Substitutions in a minibinder against glutamyl-tRNA amidotransferase

The target was glutamyl-tRNA amidotransferase from the Patescibacteria group, possibly just one domain of it.

Target sequence: MTLKDQLMADMKQALKAGEKTRLSSIRLAISQVKNVEIDSGELDDAGVQQVLAKMVKQLKDALTEFQRAGRRDIVSAEQEKIKVLEEYLPDQLSDQELDRVVDEVIANSNQPRMGQVIGQVMAQAAGRADGAKVARLVKAKLG

Starting binder: MSEEEKEEIEIAEKAEEQAKEYKEKINELIEEAKGKEEDLVYLYKLREEKMYIEAVIFVLEVLAKEGEPELRESYKKLAKDIKKELKKLLKKAQ

This is the structural model for those sequences.
């Protein structure tokens, strides 16, 4: 069962259960996947997860704006949308777990170079870490 | 009646129920907004209700293409009716 099949099935169940935010969020996810597929061709599960991860990042960026404006009611509603989409993404590494992965990659390199270390960390994290966060952490550790 | 047909009928009945409830909610938002022109909270809430009912319509449109063959015309008609009512409500909000 593909992620696209799962999203479709979950959307139908969300309507049956009266789960308003869940239904709206899944429908938007499906629409965004289809939009990307117009330009890129059919996506596999990893491609679908990349679309969802980008949507989560966009929602989190917008959430910062609502927090700055003091709109707590909107913040709470937007956080619920993020939680729905995150159900389809692998659990992200904690800061502590990521720190440990970076240290291990550096320790196992004879002459660690920033690009090589970043690449190996991203591969070991298997999509559970933000690339910009990894780059900042690696830069801090290598100087 | 098969379990699949029973499930689809239940989903369609829920969709009709939700459309009635959101018609009432949208009318309430319109009444609350009188005198509060350009209130960002009102515009956000109206957008959220619209998005929800559009998702309900979308599920019915999926069932109209992929659901039980005997029920597809019923799903198509229900989706069309809800969409038409939503358009009427949104014009009223202008």
């Amino acid at each position: 069962m593909t992620l696209k099949d799962q999203l479709m099935a979950d959307m139908k169940q969300a309507l049956k259960a009266g789960e308003k935010t869940r239904l709206s969020s899944i429908r938007l996810a499906i629409s965004q996947v289809k939009n990307v597929e117009i330009d890129s061709g059919e996506l596999d599960d990893a491609g679908v997860q990349q679309v969802l991860a980008k949507m989560v990042k966009q929602l989190k960026d917008a959430l910062t704006e609502f927090q700055r404006a003091g709109r707590r009611d909107i913040v709470s509603a937007e956080q619920e949308k993020i939680k729905v989409l995150e159900e389809y993404l692998p659990d992200q590494l904690s800061d502590q777990e990521l720190d440990r992965v970076v240290d291990e990659v550096i320790a196992n390199s004879n002459q660690p170079r920033m690009g090589q270390v970043i690449g190996q960390v991203m591969a070991q994290a298997a999509g559970r870490a933000d690339g910009a966060k990894v780059a900042r952490l690696v830069k801090a550790k290598l100087g | 009646m098969s379990e699949e047909e029973k499930e689809e009928i239940e989903i369609a009945e829920k969709a009709e129920e939700q459309a009635k409830e959101y018609k009432e909610k949208i009318n309430e938002l319109i009444e609350e907004a009188k005198g509060k022109e350009e209130d960002l909270v009102y515009l956000y809430k109206l957008r959220e209700e619209k998005m929800y009912i559009e998702a309900v319509i979308f599920v019915l449109e999926v069932l109209a293409k992929e659901g039980e063959p005997e029920l597809r015309e019923s799903y198509k008609k229900l989706a069309k009716d809800i969409k038409k009512e939503l358009k009427k409500l949104l014009k009223k909000a202008q």

Nothing was tested at the bench; all structures and effects on binding are predictions.

The first candidate carried E7D, I11V and F58I, and its predicted binding was much weaker than the starting design's. All three shrank side chains on the binder's two interface helices. D7 kept the salt bridge to target K16 but lost the hydrogen bond to Q13, V11 no longer reached target L15, and I58 let go of target I30. Thinner packing may have contributed.

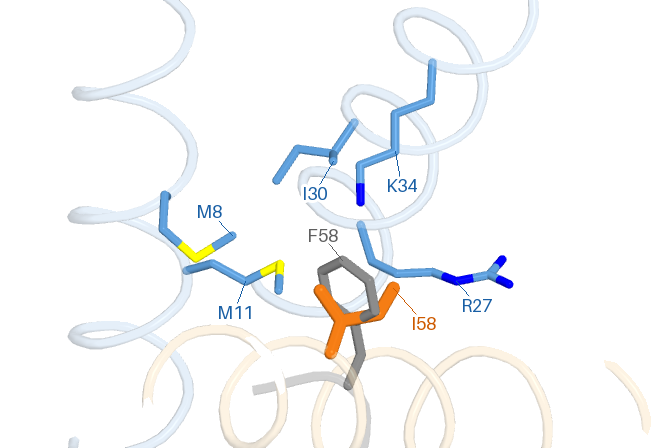
F58I near target M11, R27 and I30, with the old side chain gray, the new one orange and target residues blue. Dashes in these pictures mark polar contacts in a single prediction; the discussion ignores those that don't recur across predictions.

E49K, V62L and L63F together scored far below the starting design, still the parent. The complex could not be placed reliably, so only the old contacts offered clues. Binder E49 had paired with target K20, which a lysine would repel, while V62 and L63 lay by target M8 and K12, where extra bulk might not fit.

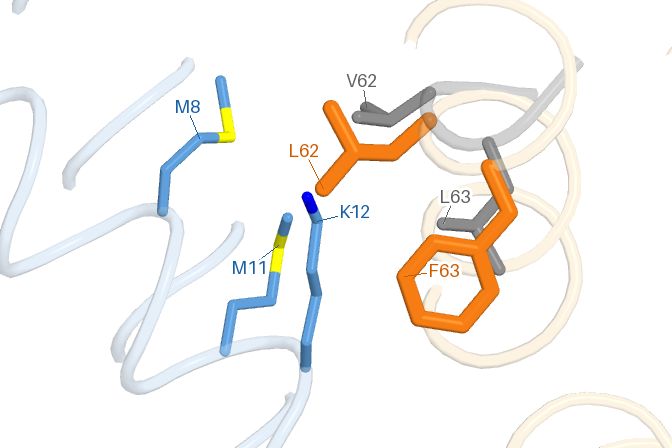
V62L and L63F by target M8, M11 and K12, with the candidate overlaid on the parent's pose.

A15G with E49Y was computed to be highly unfavorable, and again the binding mode was uncertain. Tyrosine removed the charge that had paired with target K20. Glycine replaced an alanine that only grazed target L15, and may have loosened the binder's first helix.

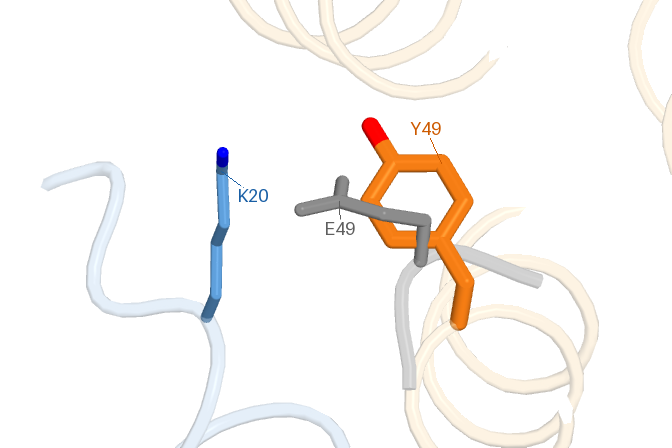
E49Y beside target K20.

E48Q and E68D left predicted binding about the same, and the parent stayed. Q48 traded a salt bridge with target K81 for a hydrogen bond and removed a negative charge near target E78, effects that may have cancelled. Binder position 68, in a loop, made no lasting contact either way.

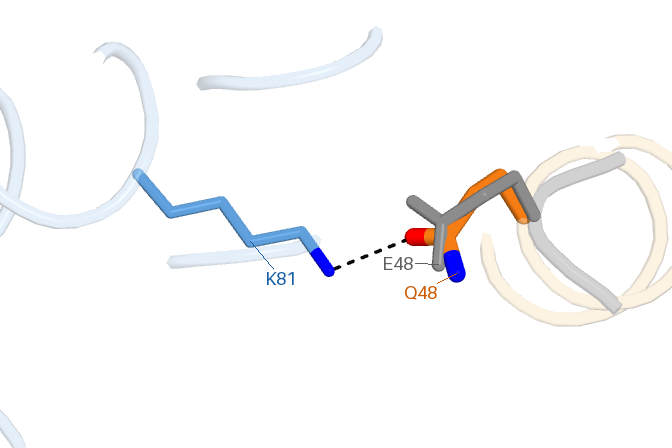
E48Q beside target K81.

The pair E10W and Y22D was predicted to weaken binding sharply. W10 still lay against target K16 but could not form glutamate's salt bridge. D22 gained a salt bridge to target K20 at the price of tyrosine's packing and hydrogen bond. Binder I11 and V56 also lost touch with target L15, and the new charge pair apparently did not cover these losses.

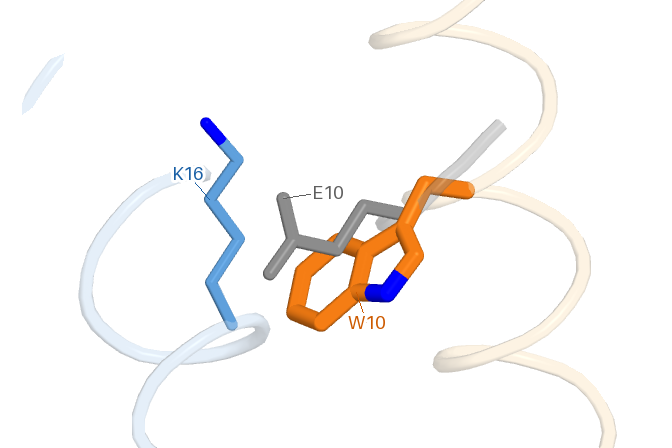
E10W beside target K16.

With E7K, V41E and V59W, the candidate scored far below the parent. No dependable arrangement emerged. E7K put a positive charge where the binder had paired with target K16, and V41E replaced a side chain resting on target R71. V59 had sat against target M11 and L15, where tryptophan was plausibly too large.

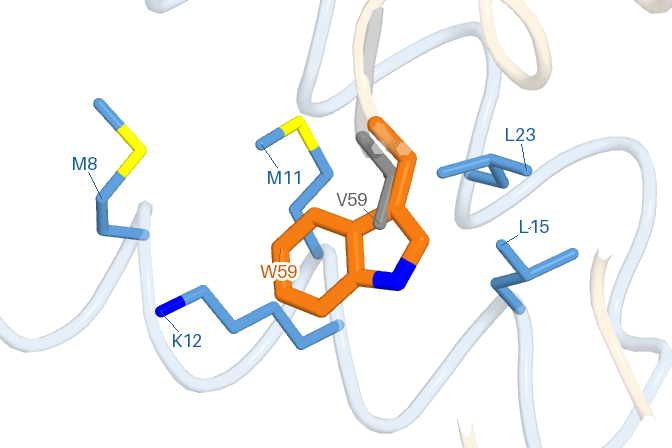
V59W among target M11, L15 and L23, with the candidate overlaid on the parent's pose.

For E54A plus V62R, predicted binding was much weaker, with no trustworthy model of the complex. Binder E54 had only brushed target R27, though alanine removed a complementary charge there. Arginine brought a long, positive side chain to valine's nonpolar contact with target M8, close to K12, a likely mismatch.

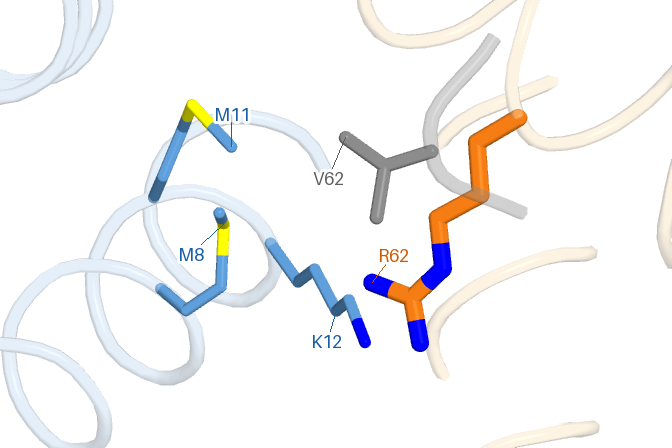
V62R near target M8, M11 and K12, with the candidate overlaid on the parent's pose.

E7D combined with Y52L was predicted to strengthen binding, and this candidate became the parent. D7 again kept only the salt bridge to target K16. The smaller L52 stayed against target K20 but released L23. Binder F58 now reached target M8, and E21 replaced E49 as the salt bridge partner of target K20, while binder I11 and V56 drew back from target L15. Removing the ring may have let the helices settle differently, but neither substitution was tested alone.

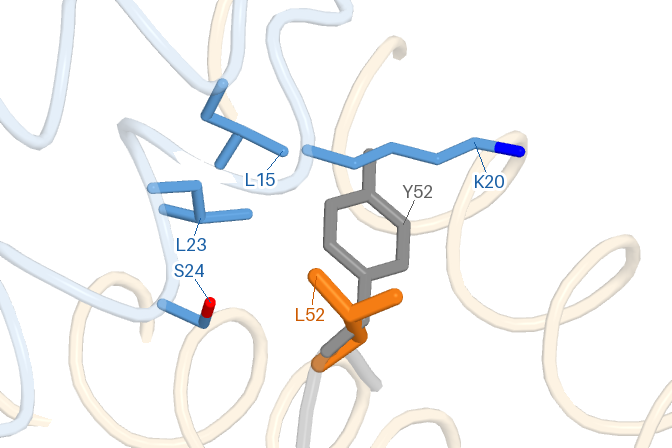
Y52L among target L15, K20, L23 and S24.

D7E, Y22H and E54D together were computed to be very unfavorable. The binder shifted, E7 and H22 held no stable contacts, and D54 merely skimmed target R27. Binder E10 and I11 also left target K16. New contacts, including binder E66 with target K12, apparently did not compensate for the first helix losing its grip.

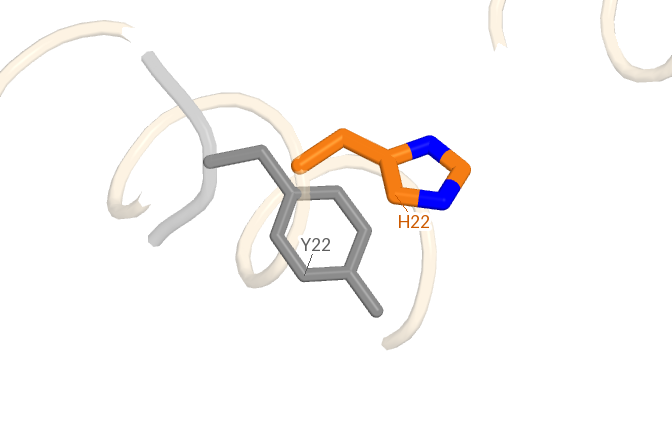
Y22H, with the old binder overlaid on the new pose and no target residue close enough to draw.

A candidate with E10A and L52M scored well below the parent, a large drop. Alanine lost both the packing and the salt bridge with target K16, whereas M52 kept its contact with target K20 and added S24. The missing glutamate was the more obvious suspect, though methionine could not be cleared.

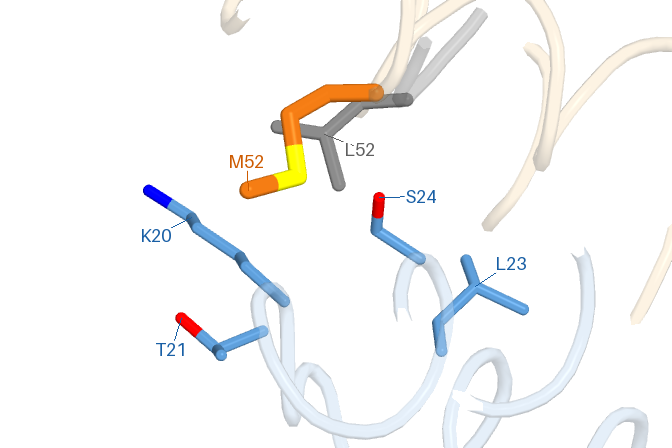
L52M near target K20, L23 and S24.

Q18H and F58G made essentially no difference to predicted binding, and neither was kept. Glycine gave up all of the ring's packing on target M8, M11, R27 and I30. Meanwhile, H18 added a hydrogen bond to the backbone of target L15, and binder E48, E49 and M51 picked up target S24, K20 and R27, respectively. These gains may have offset the loss.

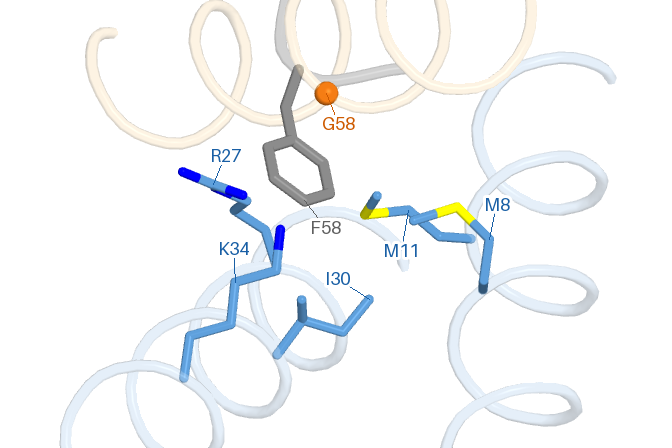
F58G facing target M8, M11, R27 and I30.

With A55S and V56I, predicted binding was stronger, and both passed into the new parent. S55, on the binder's second helix, preserved alanine's packing on target L23 and R27 and added a hydrogen bond to R27. A small hydroxyl plausibly suited this mix of nonpolar surface and charge. I56 remained only lightly in touch with target L15 and L23, while binder I11 regained target L15 and F58 lost target M8.

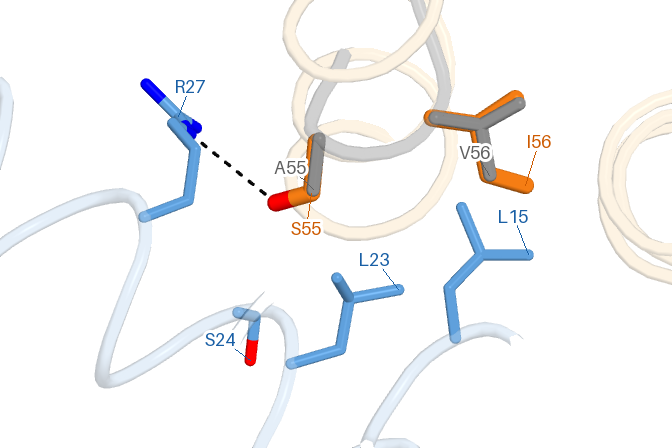
A55S and V56I near target L15, L23 and R27.

The combination of E21I, K23F and M51N scored above the parent and replaced it. N51 exchanged methionine's packing on target L28 for a hydrogen bond with target R27 involving the backbone, and binder I11 slipped off target L15. Binder positions 21 and 23 had no persistent target contact before or after. The new polar contact may have helped, but so might changes within the first helix.

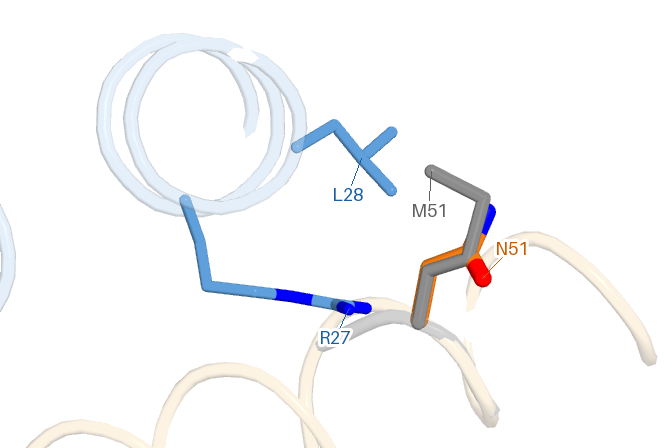
M51N beside target R27 and L28.

Y44I with F58Y was predicted to weaken binding. Y58 kept the ring's packing, reached target M8 and hydrogen bonded to target K34. I44, however, touched target F66 instead of I74 and could not make tyrosine's hydrogen bond to target E78. The bond between binder N51 and target R27 also disappeared. The losses seemed to outweigh the gains.

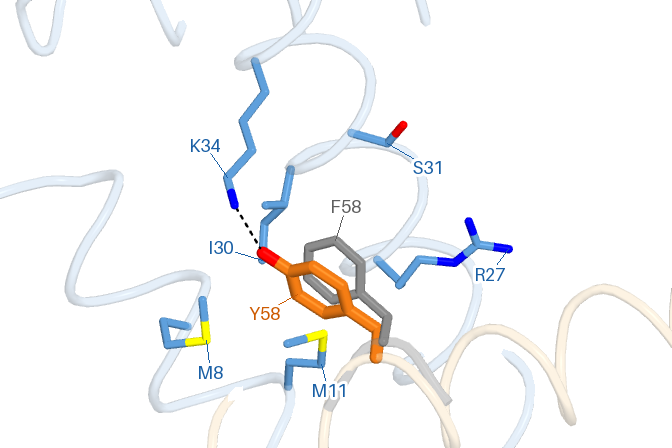
F58Y among target M11, R27, I30 and K34.

Y44I, S55A and I56V were computed to be strongly unfavorable as a set, and the complex had no reliable geometry. They removed the hydroxyls that had bonded to target E78 and R27 and trimmed a side chain near target L15 and L23. A55 and V56 had been tolerated in earlier parents, which cast some suspicion on Y44I.

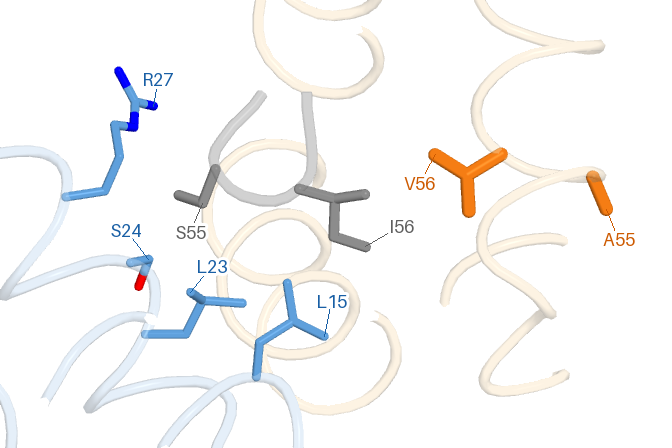
S55A and I56V near target L15, L23 and R27, with the candidate overlaid on the parent's pose.

After E38R and I56L, predicted binding was far weaker. Binder position 38, in a loop, stayed clear of the target, and L56 lost isoleucine's light contact with target L15 and L23. The binder moved, pulling its D7, I11 and K14 off target K16 and bringing its L40 and Y44 onto target F66. The local contacts did not explain so large a change.

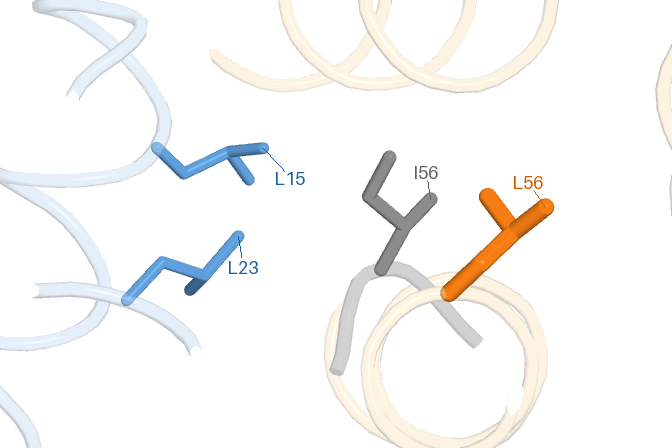
I56L near target L15 and L23.

The best design overall carried E7D, E21I, K23F, M51N, Y52L, A55S and V56I. It scored far above the start, and its interface was predicted with confidence.

Final binder: MSEEEKDEIEIAEKAEEQAKIYFEKINELIEEAKGKEEDLVYLYKLREEKNLIESIIFVLEVLAKEGEPELRESYKKLAKDIKKELKKLLKKAQ

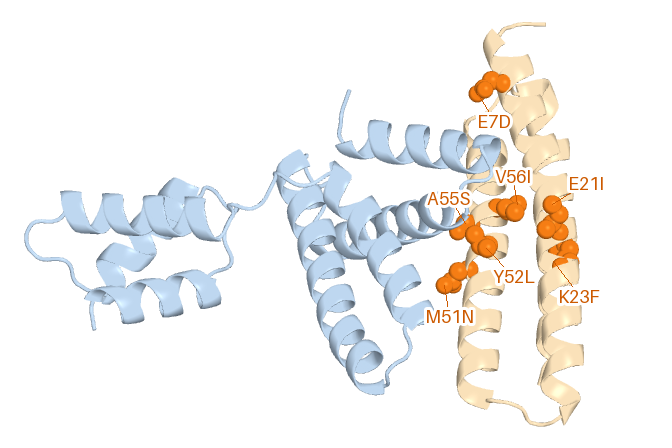
The final complex, with the target pale blue, the binder pale orange and side chains that differ from the start as orange spheres.

Since substitutions always came in groups, the lessons for single positions were inferences. On the binder's first helix, the predictions favored acidic D7 and E10 to pair with target K16, with I11 and K14 packed alongside. A15 and Q18 met target L15, and aromatic Y22 rested on target K20.

On the second helix, they favored leucine at 52 against target K20 and compact polar residues around target R27, where N51 and S55 made hydrogen bonds and E54 a salt bridge. Modest nonpolar side chains, I56, V59 and V62, suited the patch formed by target M8, M11, L15 and L23. Binder F58 covered target M11, R27 and I30, although it proved dispensable when H18 was present. Binder Y44 supplied packing on target I74 and a hydrogen bond to target E78, while position 48 took either glutamate or glutamine opposite target K81.

The changes to avoid, judging by the computed losses, were removing the acid at binder position 10, placing lysine opposite target K16 or K20, replacing Y22 or Y44, and putting larger or charged side chains at binder positions 59 and 62.